# Tuning a nanobody against a bacterial lipocalin-like protein

How can a binder grip both charged side chains and proline rings within one small patch? This site on a bacterial lipocalin-like domain-containing protein places helical glutamates, which need water or polar partners, beside a loop whose phenylalanines and prolines offer nonpolar surface. Every structure and binding outcome here was computed, not measured.

Target sequence: MDPLLQHWIHSHEEDTDTEMVFRPASFNFPPARGRKGFELSPDGALIDYGIGPADRRQQTSGKWKRTGDDLTLDAGARRVLKIVSVSNDRLVAKK

Starting nanobody: DVQLQASGGGSVQAGGSLRLSCVASQNISRFNVVGWYRQVPGSQRERVALIINGVISYAGSVEGRFTISRDNAKNSIYLQMNNLKPEDSAVYYCRAWSIDGYWGQGTQVTVSS

Numbering is sequential along each chain rather than following an antibody scheme. Substitutions were always in the nanobody, and each mutant was built from and compared with the reference, the best design so far.

Initially, CDR1 and CDR3 residues lay against the target's prolines, while CDR2 stretched from its E13 and E14 to F27 and N28. Framework R47 hydrogen-bonded to the target's E14 backbone.

## N32M and I99G

With N to M at position 32 and I to G at position 99, predicted binding was far weaker than for the reference. N32 in CDR1 had rested on target P30 and P31, and I99 in CDR3 on P31. Glycine removed a side chain that could cover proline, and the mutant found no reliable pose.

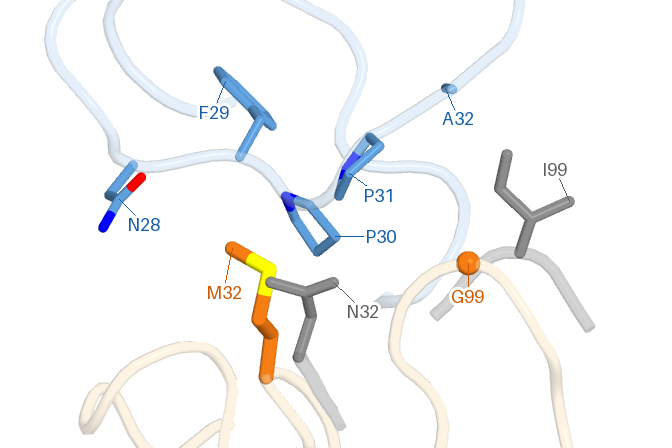
N32M and I99G near target P30 and P31, with old side chains gray, new ones orange and target residues blue. Here and below, any dashes link polar atoms that lie close in one sampled model; the text follows the consensus of the predictions, so the two can differ.

## N32R and L50Q

The predicted effect of N to R at position 32 and L to Q at position 50 was severely detrimental. L50 in CDR2 had touched target E13. Arginine brought charge toward nonpolar prolines, a plausible mismatch, but the placement was too uncertain to tell.

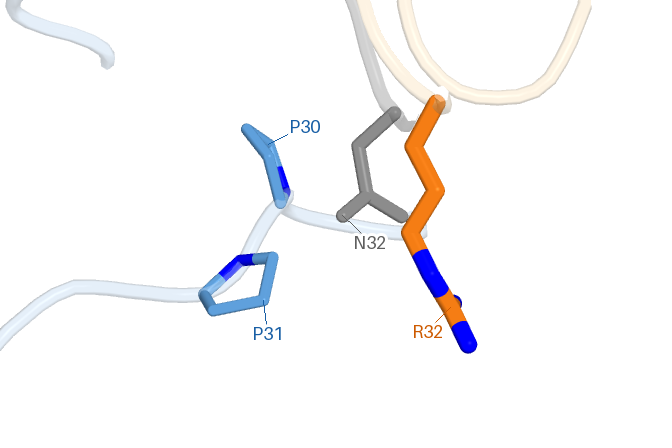
N32R beside target P30 and P31, overlaid on the earlier pose.

## N32A and I99G

Changing N to A at position 32 and I to G at position 99 compromised predicted affinity. A32 kept target P30 but lost P31, which G99 only grazed. The loss was milder than with M32 and G99, suggesting that alanine fitted more easily than methionine.

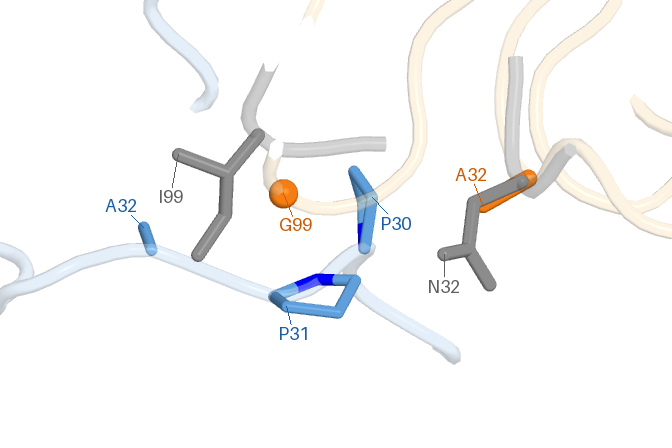
N32A and I99G near target P30 and P31.

## S57N and S98P

S to N at position 57 and S to P at position 98 were flagged for a large predicted affinity loss. S57 in CDR2 had hydrogen-bonded to target E14, while S98 in CDR3 merely brushed P31. Asparagine may have misplaced that bond, or proline strained the loop; no dependable pose emerged.

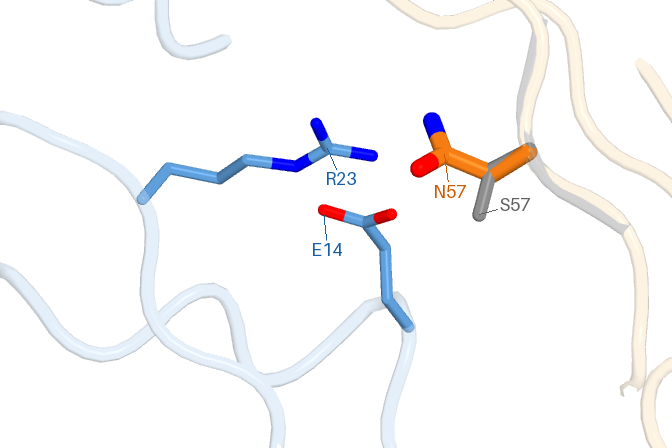
S57N near target E14 and R23, overlaid on the earlier pose.

## L50Y and I99W

The mutant with L to Y at position 50 and I to W at position 99 was expected to bind far less avidly. Large rings replaced the aliphatic contacts with target E13 and P31. Its placement was unresolved, leaving the cause open.

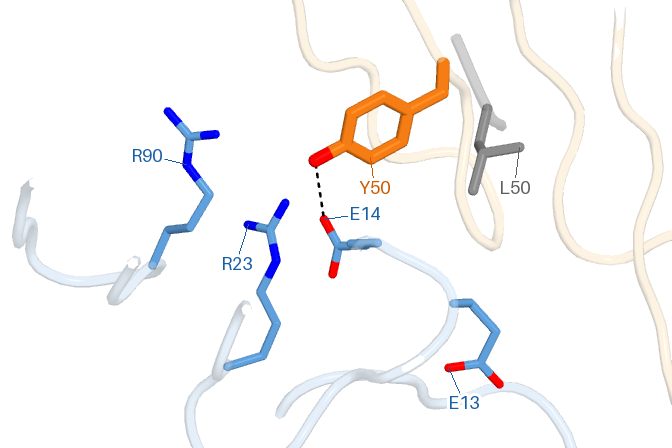
L50Y near target E13 and E14.

## L50E and I99L

With L to E at position 50 and I to L at position 99, modelled binding was much weaker. The leucine preserved nonpolar character at the P31 contact, whereas the glutamate put an acid where L50 had met target E13. Repulsion was plausible, though no trustworthy pose confirmed it.

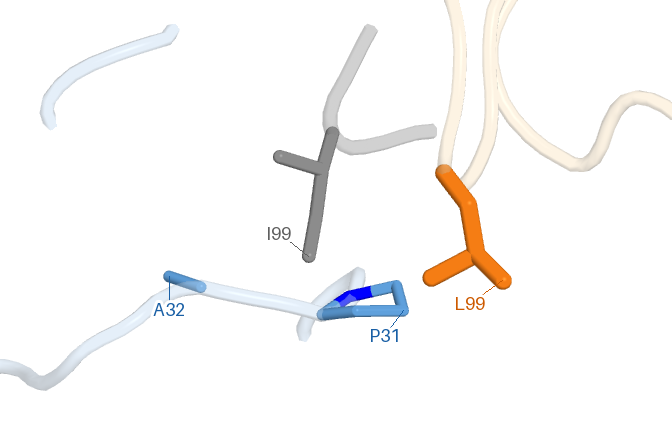
I99L beside target P31 and A32, overlaid on the earlier pose.

## L50Y and V55R

The computed effect of L to Y at position 50 and V to R at position 55 was strongly detrimental. V55 in CDR2 had leaned on target F27, and arginine replaced that compact contact with a long, charged chain. Like the earlier Y50 mutant, this one had no clear placement.

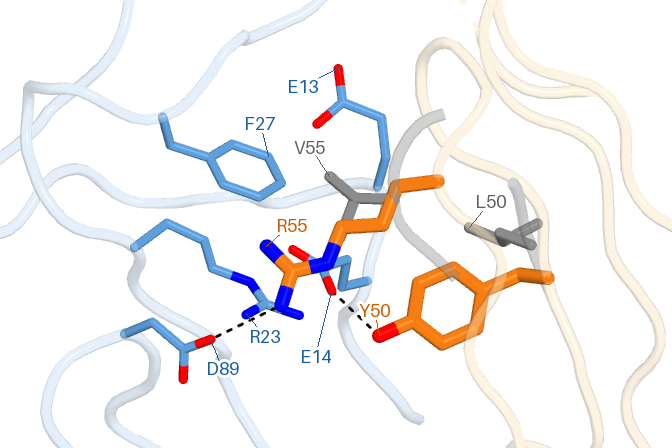
V55R and L50Y near target E13, E14 and F27.

## I52Y and V55Y

Substituting I to Y at position 52 and V to Y at position 55 sharply compromised predicted affinity. I52 in CDR2 had bridged target E14, F27 and P30. Two tyrosines may have crowded F27, and no convincing complex formed in the model.

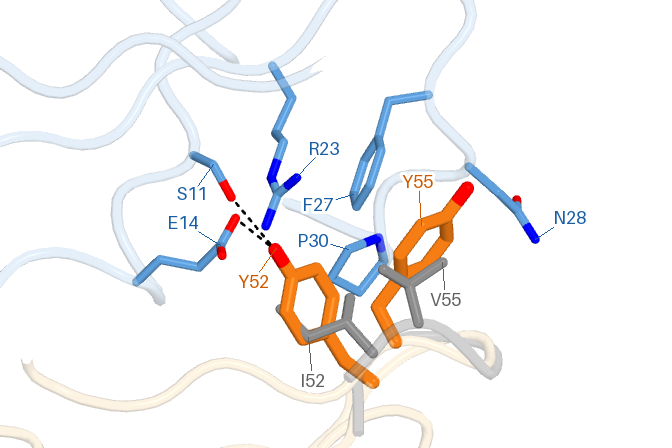
I52Y and V55Y around target E14, F27 and P30.

## I52Y and V55L

I to Y at position 52 and V to L at position 55 drew a flag for a large predicted loss. A smaller residue at the contact with target F27 did not restore a credible pose. That cast suspicion on the shared Y52, without isolating it.

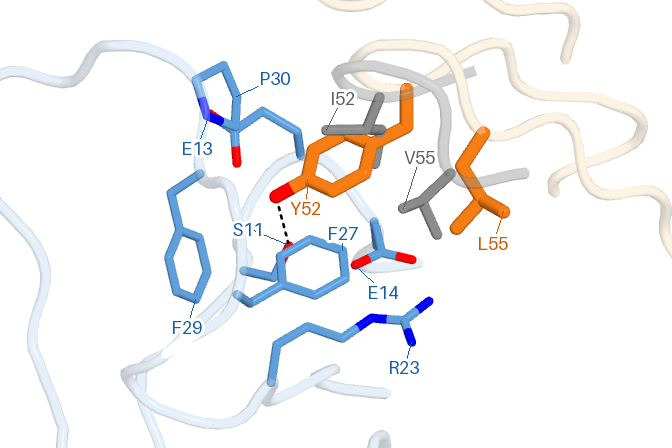
I52Y and V55L around target E14, F27 and P30.

## N32I and I99V

The mutant with N to I at position 32 and I to V at position 99 was expected to bind much less tightly. Both new residues were nonpolar, like the target's P30 and P31, yet the pose was unreliable. Shape may have mattered more than hydrophobicity.

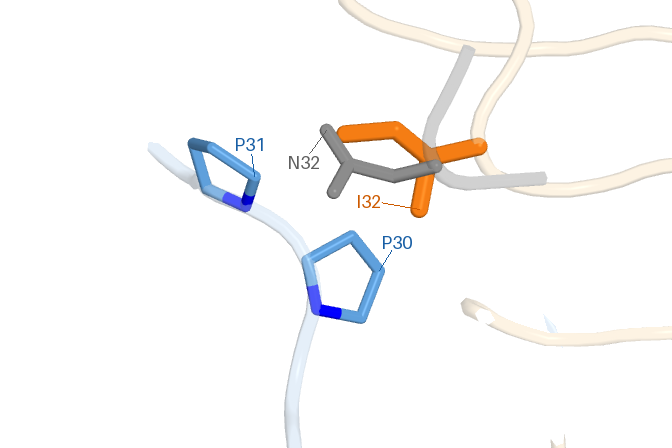
N32I beside target P30 and P31.

## L50N and I52H

With L to N at position 50 and I to H at position 52, predicted binding fell steeply. Both substitutions made CDR2 more polar, perhaps sacrificing its packing against target E13, E14, F27 and P30. The new contacts could not be established.

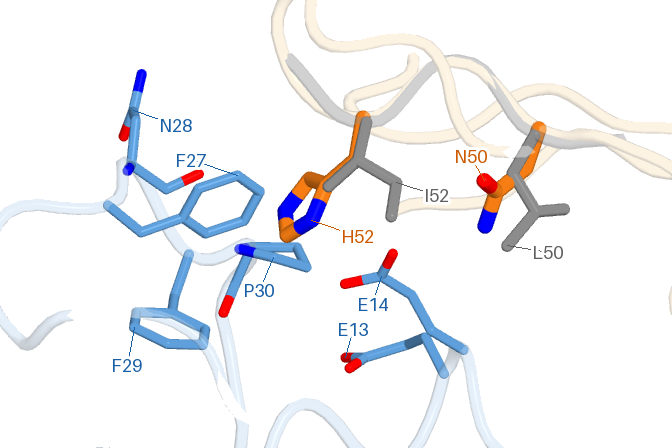
I52H and L50N near target E13, E14 and F27, overlaid on the earlier pose.

## S57A and W97L

The modelled effect of S to A at position 57 and W to L at position 97 was highly detrimental. Alanine lacked the hydroxyl that had bonded to target E14, and leucine lacked the CDR3 ring that had covered E13. Either could explain the uncertain placement.

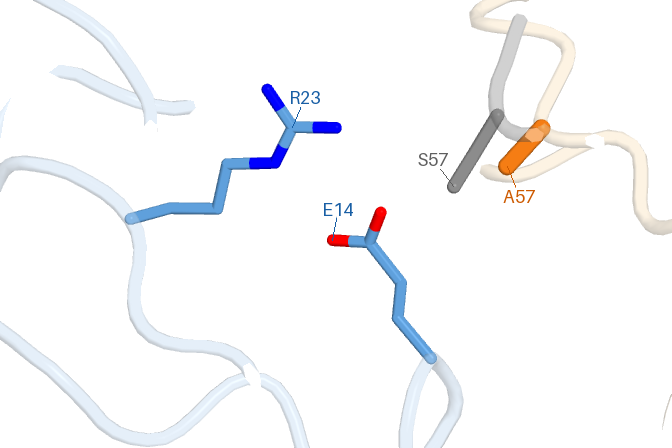
S57A near target E14 and R23.

## N32V and N53Y

Changing N to V at position 32 and N to Y at position 53 greatly compromised predicted affinity. N53 in CDR2 had hydrogen-bonded to the backbone of target N28. Tyrosine could hardly mimic that short amide, and valine also altered the proline contact. No firm pose resulted.

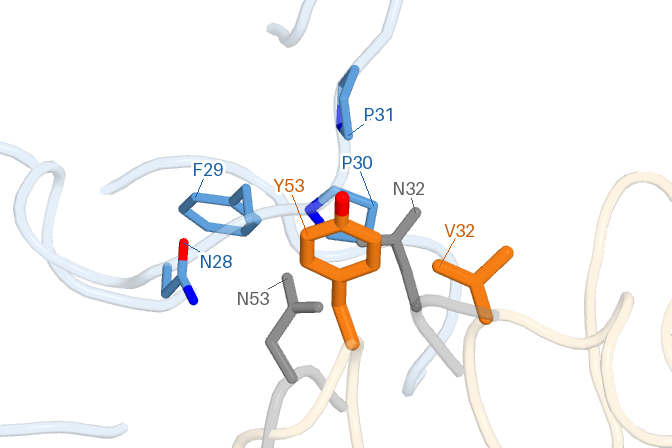
N53Y and N32V along target N28 to P31.

## N53Y and I99Y

N to Y at position 53 and I to Y at position 99 raised a flag for a major predicted loss. Rings replaced the contacts with target N28 and P31, leaving no reliable pose. Both Y53 mutants had fared badly, consistent with a need for the amide.

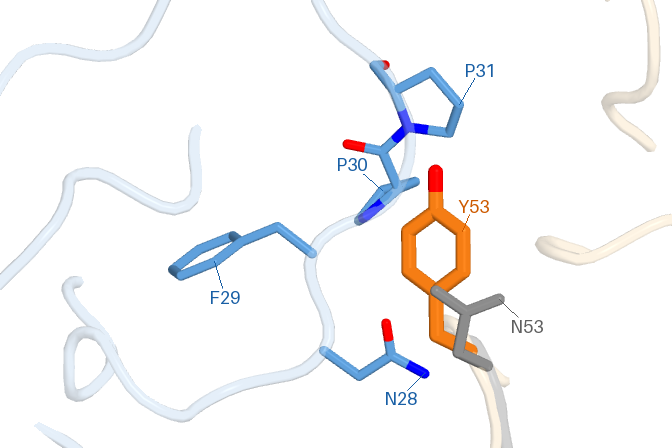
N53Y beside target N28 and F29, overlaid on the earlier pose.

## V55T and I99L

The mutant with V to T at position 55 and I to L at position 99 was expected to bind more avidly, and it became the reference. Threonine, shaped like valine, kept target F27, while leucine reached A32 as well as P31. That wider contact may have helped. It also suggested that E50 had been the liability in the earlier L99 mutant.

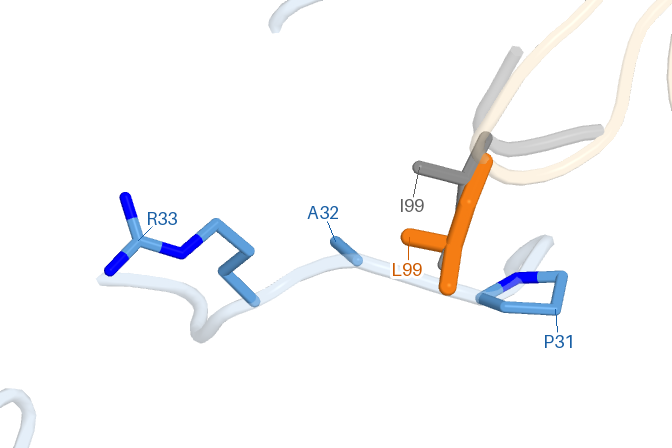
I99L beside target P31, A32 and R33.

## I52L and W97F

With I to L at position 52 and W to F at position 97, predicted binding was stronger, and both were carried forward. L52 kept target E14 and P30 but released F27, while F97 still covered E13. Nanobody N53 gained another hydrogen bond to target N28, so the benefit may have been indirect.

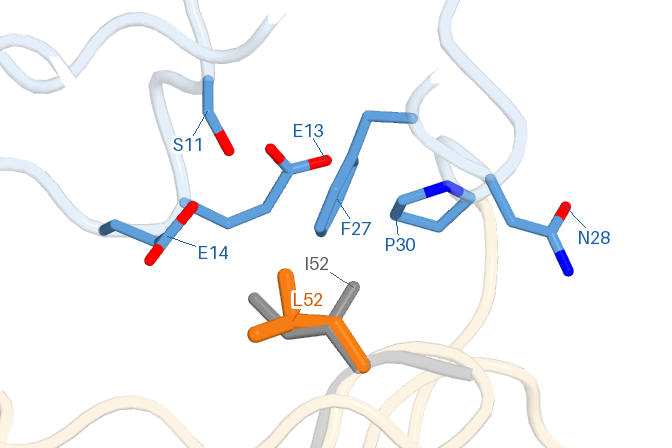
I52L among target E14, F27 and P30.

## L50F and L52I

The predicted effect of L to F at position 50 and L to I at position 52 was favorable, giving a new reference. Position 50 shifted from target E13 to E14, and the restored I52 traded P30 for F27 while keeping E14.

The surrounding contacts rearranged. Nanobody V33 moved from target P30 to E13, N32 lost P31, and S57 lost its bond to E14. Framework Y37 gained hydrogen bonds to the backbone of target E13 and D15, which may have outweighed those losses. The earlier Y50 mutants differed elsewhere too, so their hydroxyl could not be blamed.

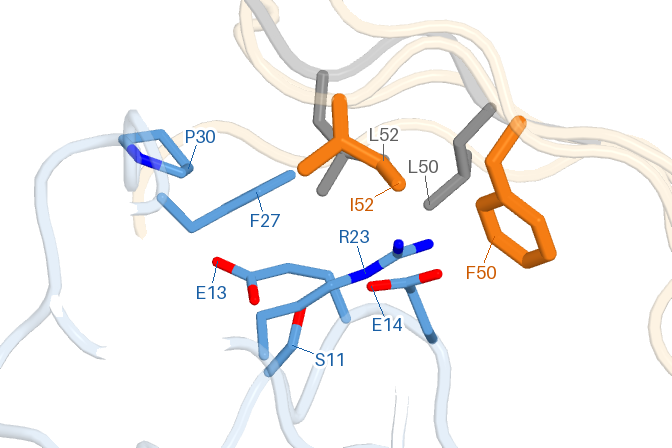
L52I and L50F near target E13, E14 and F27.

## N32V and F97R

Substituting N to V at position 32 and F to R at position 97 severely compromised predicted affinity. N32 had touched target P30, and F97 had covered E13. Arginine might have paired with that glutamate, but no credible pose appeared. The missing ring or the valine could have been responsible.

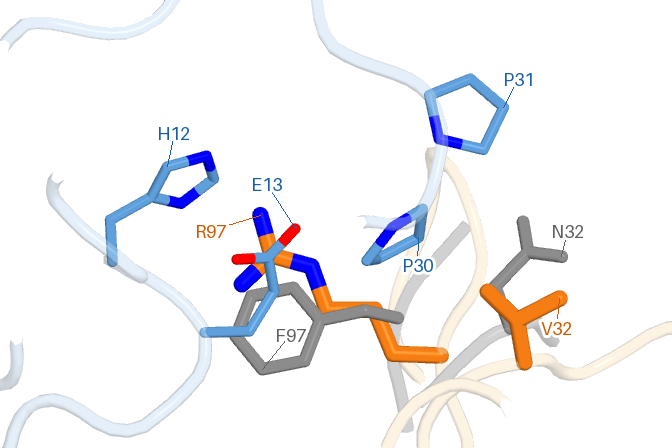
F97R and N32V near target E13 and P30.

## F97W and S98D

F to W at position 97 and S to D at position 98 were flagged for a predicted affinity gain, and both were kept. The restored W97 touched target H12 as well as E13 and hydrogen-bonded to the E13 backbone, presumably through the indole NH that phenylalanine lacks. S98 had skimmed P31, while D98 made no lasting contact. Tryptophan seemed the likelier contributor, though it was not tested alone.

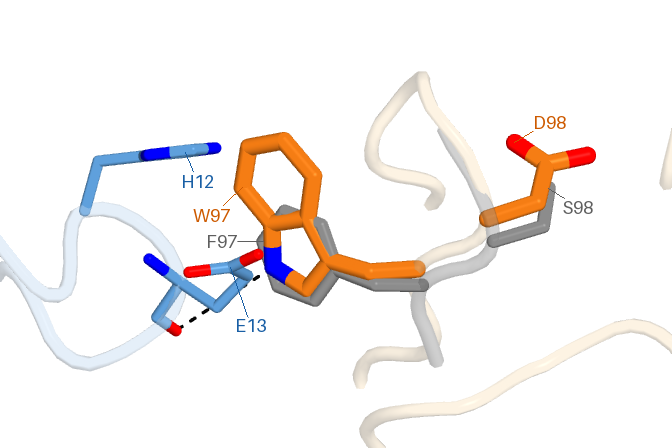
F97W and S98D, with target H12 and E13.

## What this target wants from a binder

The last mutant was the best overall, with a confidently modelled interface and far stronger predicted binding than the start. It retained four net substitutions: L50F, V55T, S98D and I99L.

Final nanobody: DVQLQASGGGSVQAGGSLRLSCVASQNISRFNVVGWYRQVPGSQRERVAFIINGTISYAGSVEGRFTISRDNAKNSIYLQMNNLKPEDSAVYYCRAWDLDGYWGQGTQVTVSS

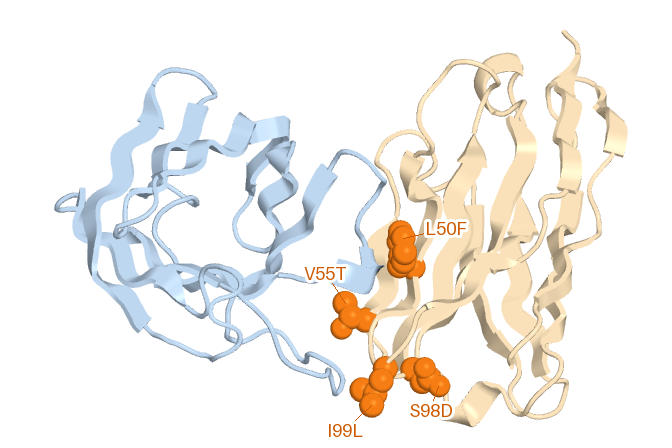
The final complex, with the target pale blue, the nanobody pale orange and changed side chains as orange spheres.

The predictions favor covering the target's glutamates with nonpolar surface while hydrogen-bonding to their backbone. That means an aromatic ring at nanobody position 97 over E13, phenylalanine at 50 against E14, and isoleucine or leucine at 52. Along the target's loop, they favor asparagine at 32 on P30, asparagine at 53 bonding to N28 and F29, compact threonine at 55 on F27, and leucine at 99 against A32.

Unchanged polar residues completed the final model. Nanobody Y37 bonded to the target backbone, Q44 to T18 and S57 to R23. Nanobody R47 and D100 formed salt bridges with target E19 and R33, respectively, although R47 also lay near the like-charged target R90.

The predictions argue against replacing N32, N53 or S57, putting polar residues at 50 or 52, removing the ring at 97, adding bulk at 55, or placing glycine, valine or an aromatic residue at 99. Because substitutions always came in pairs, these remain cautions rather than verdicts on single residues.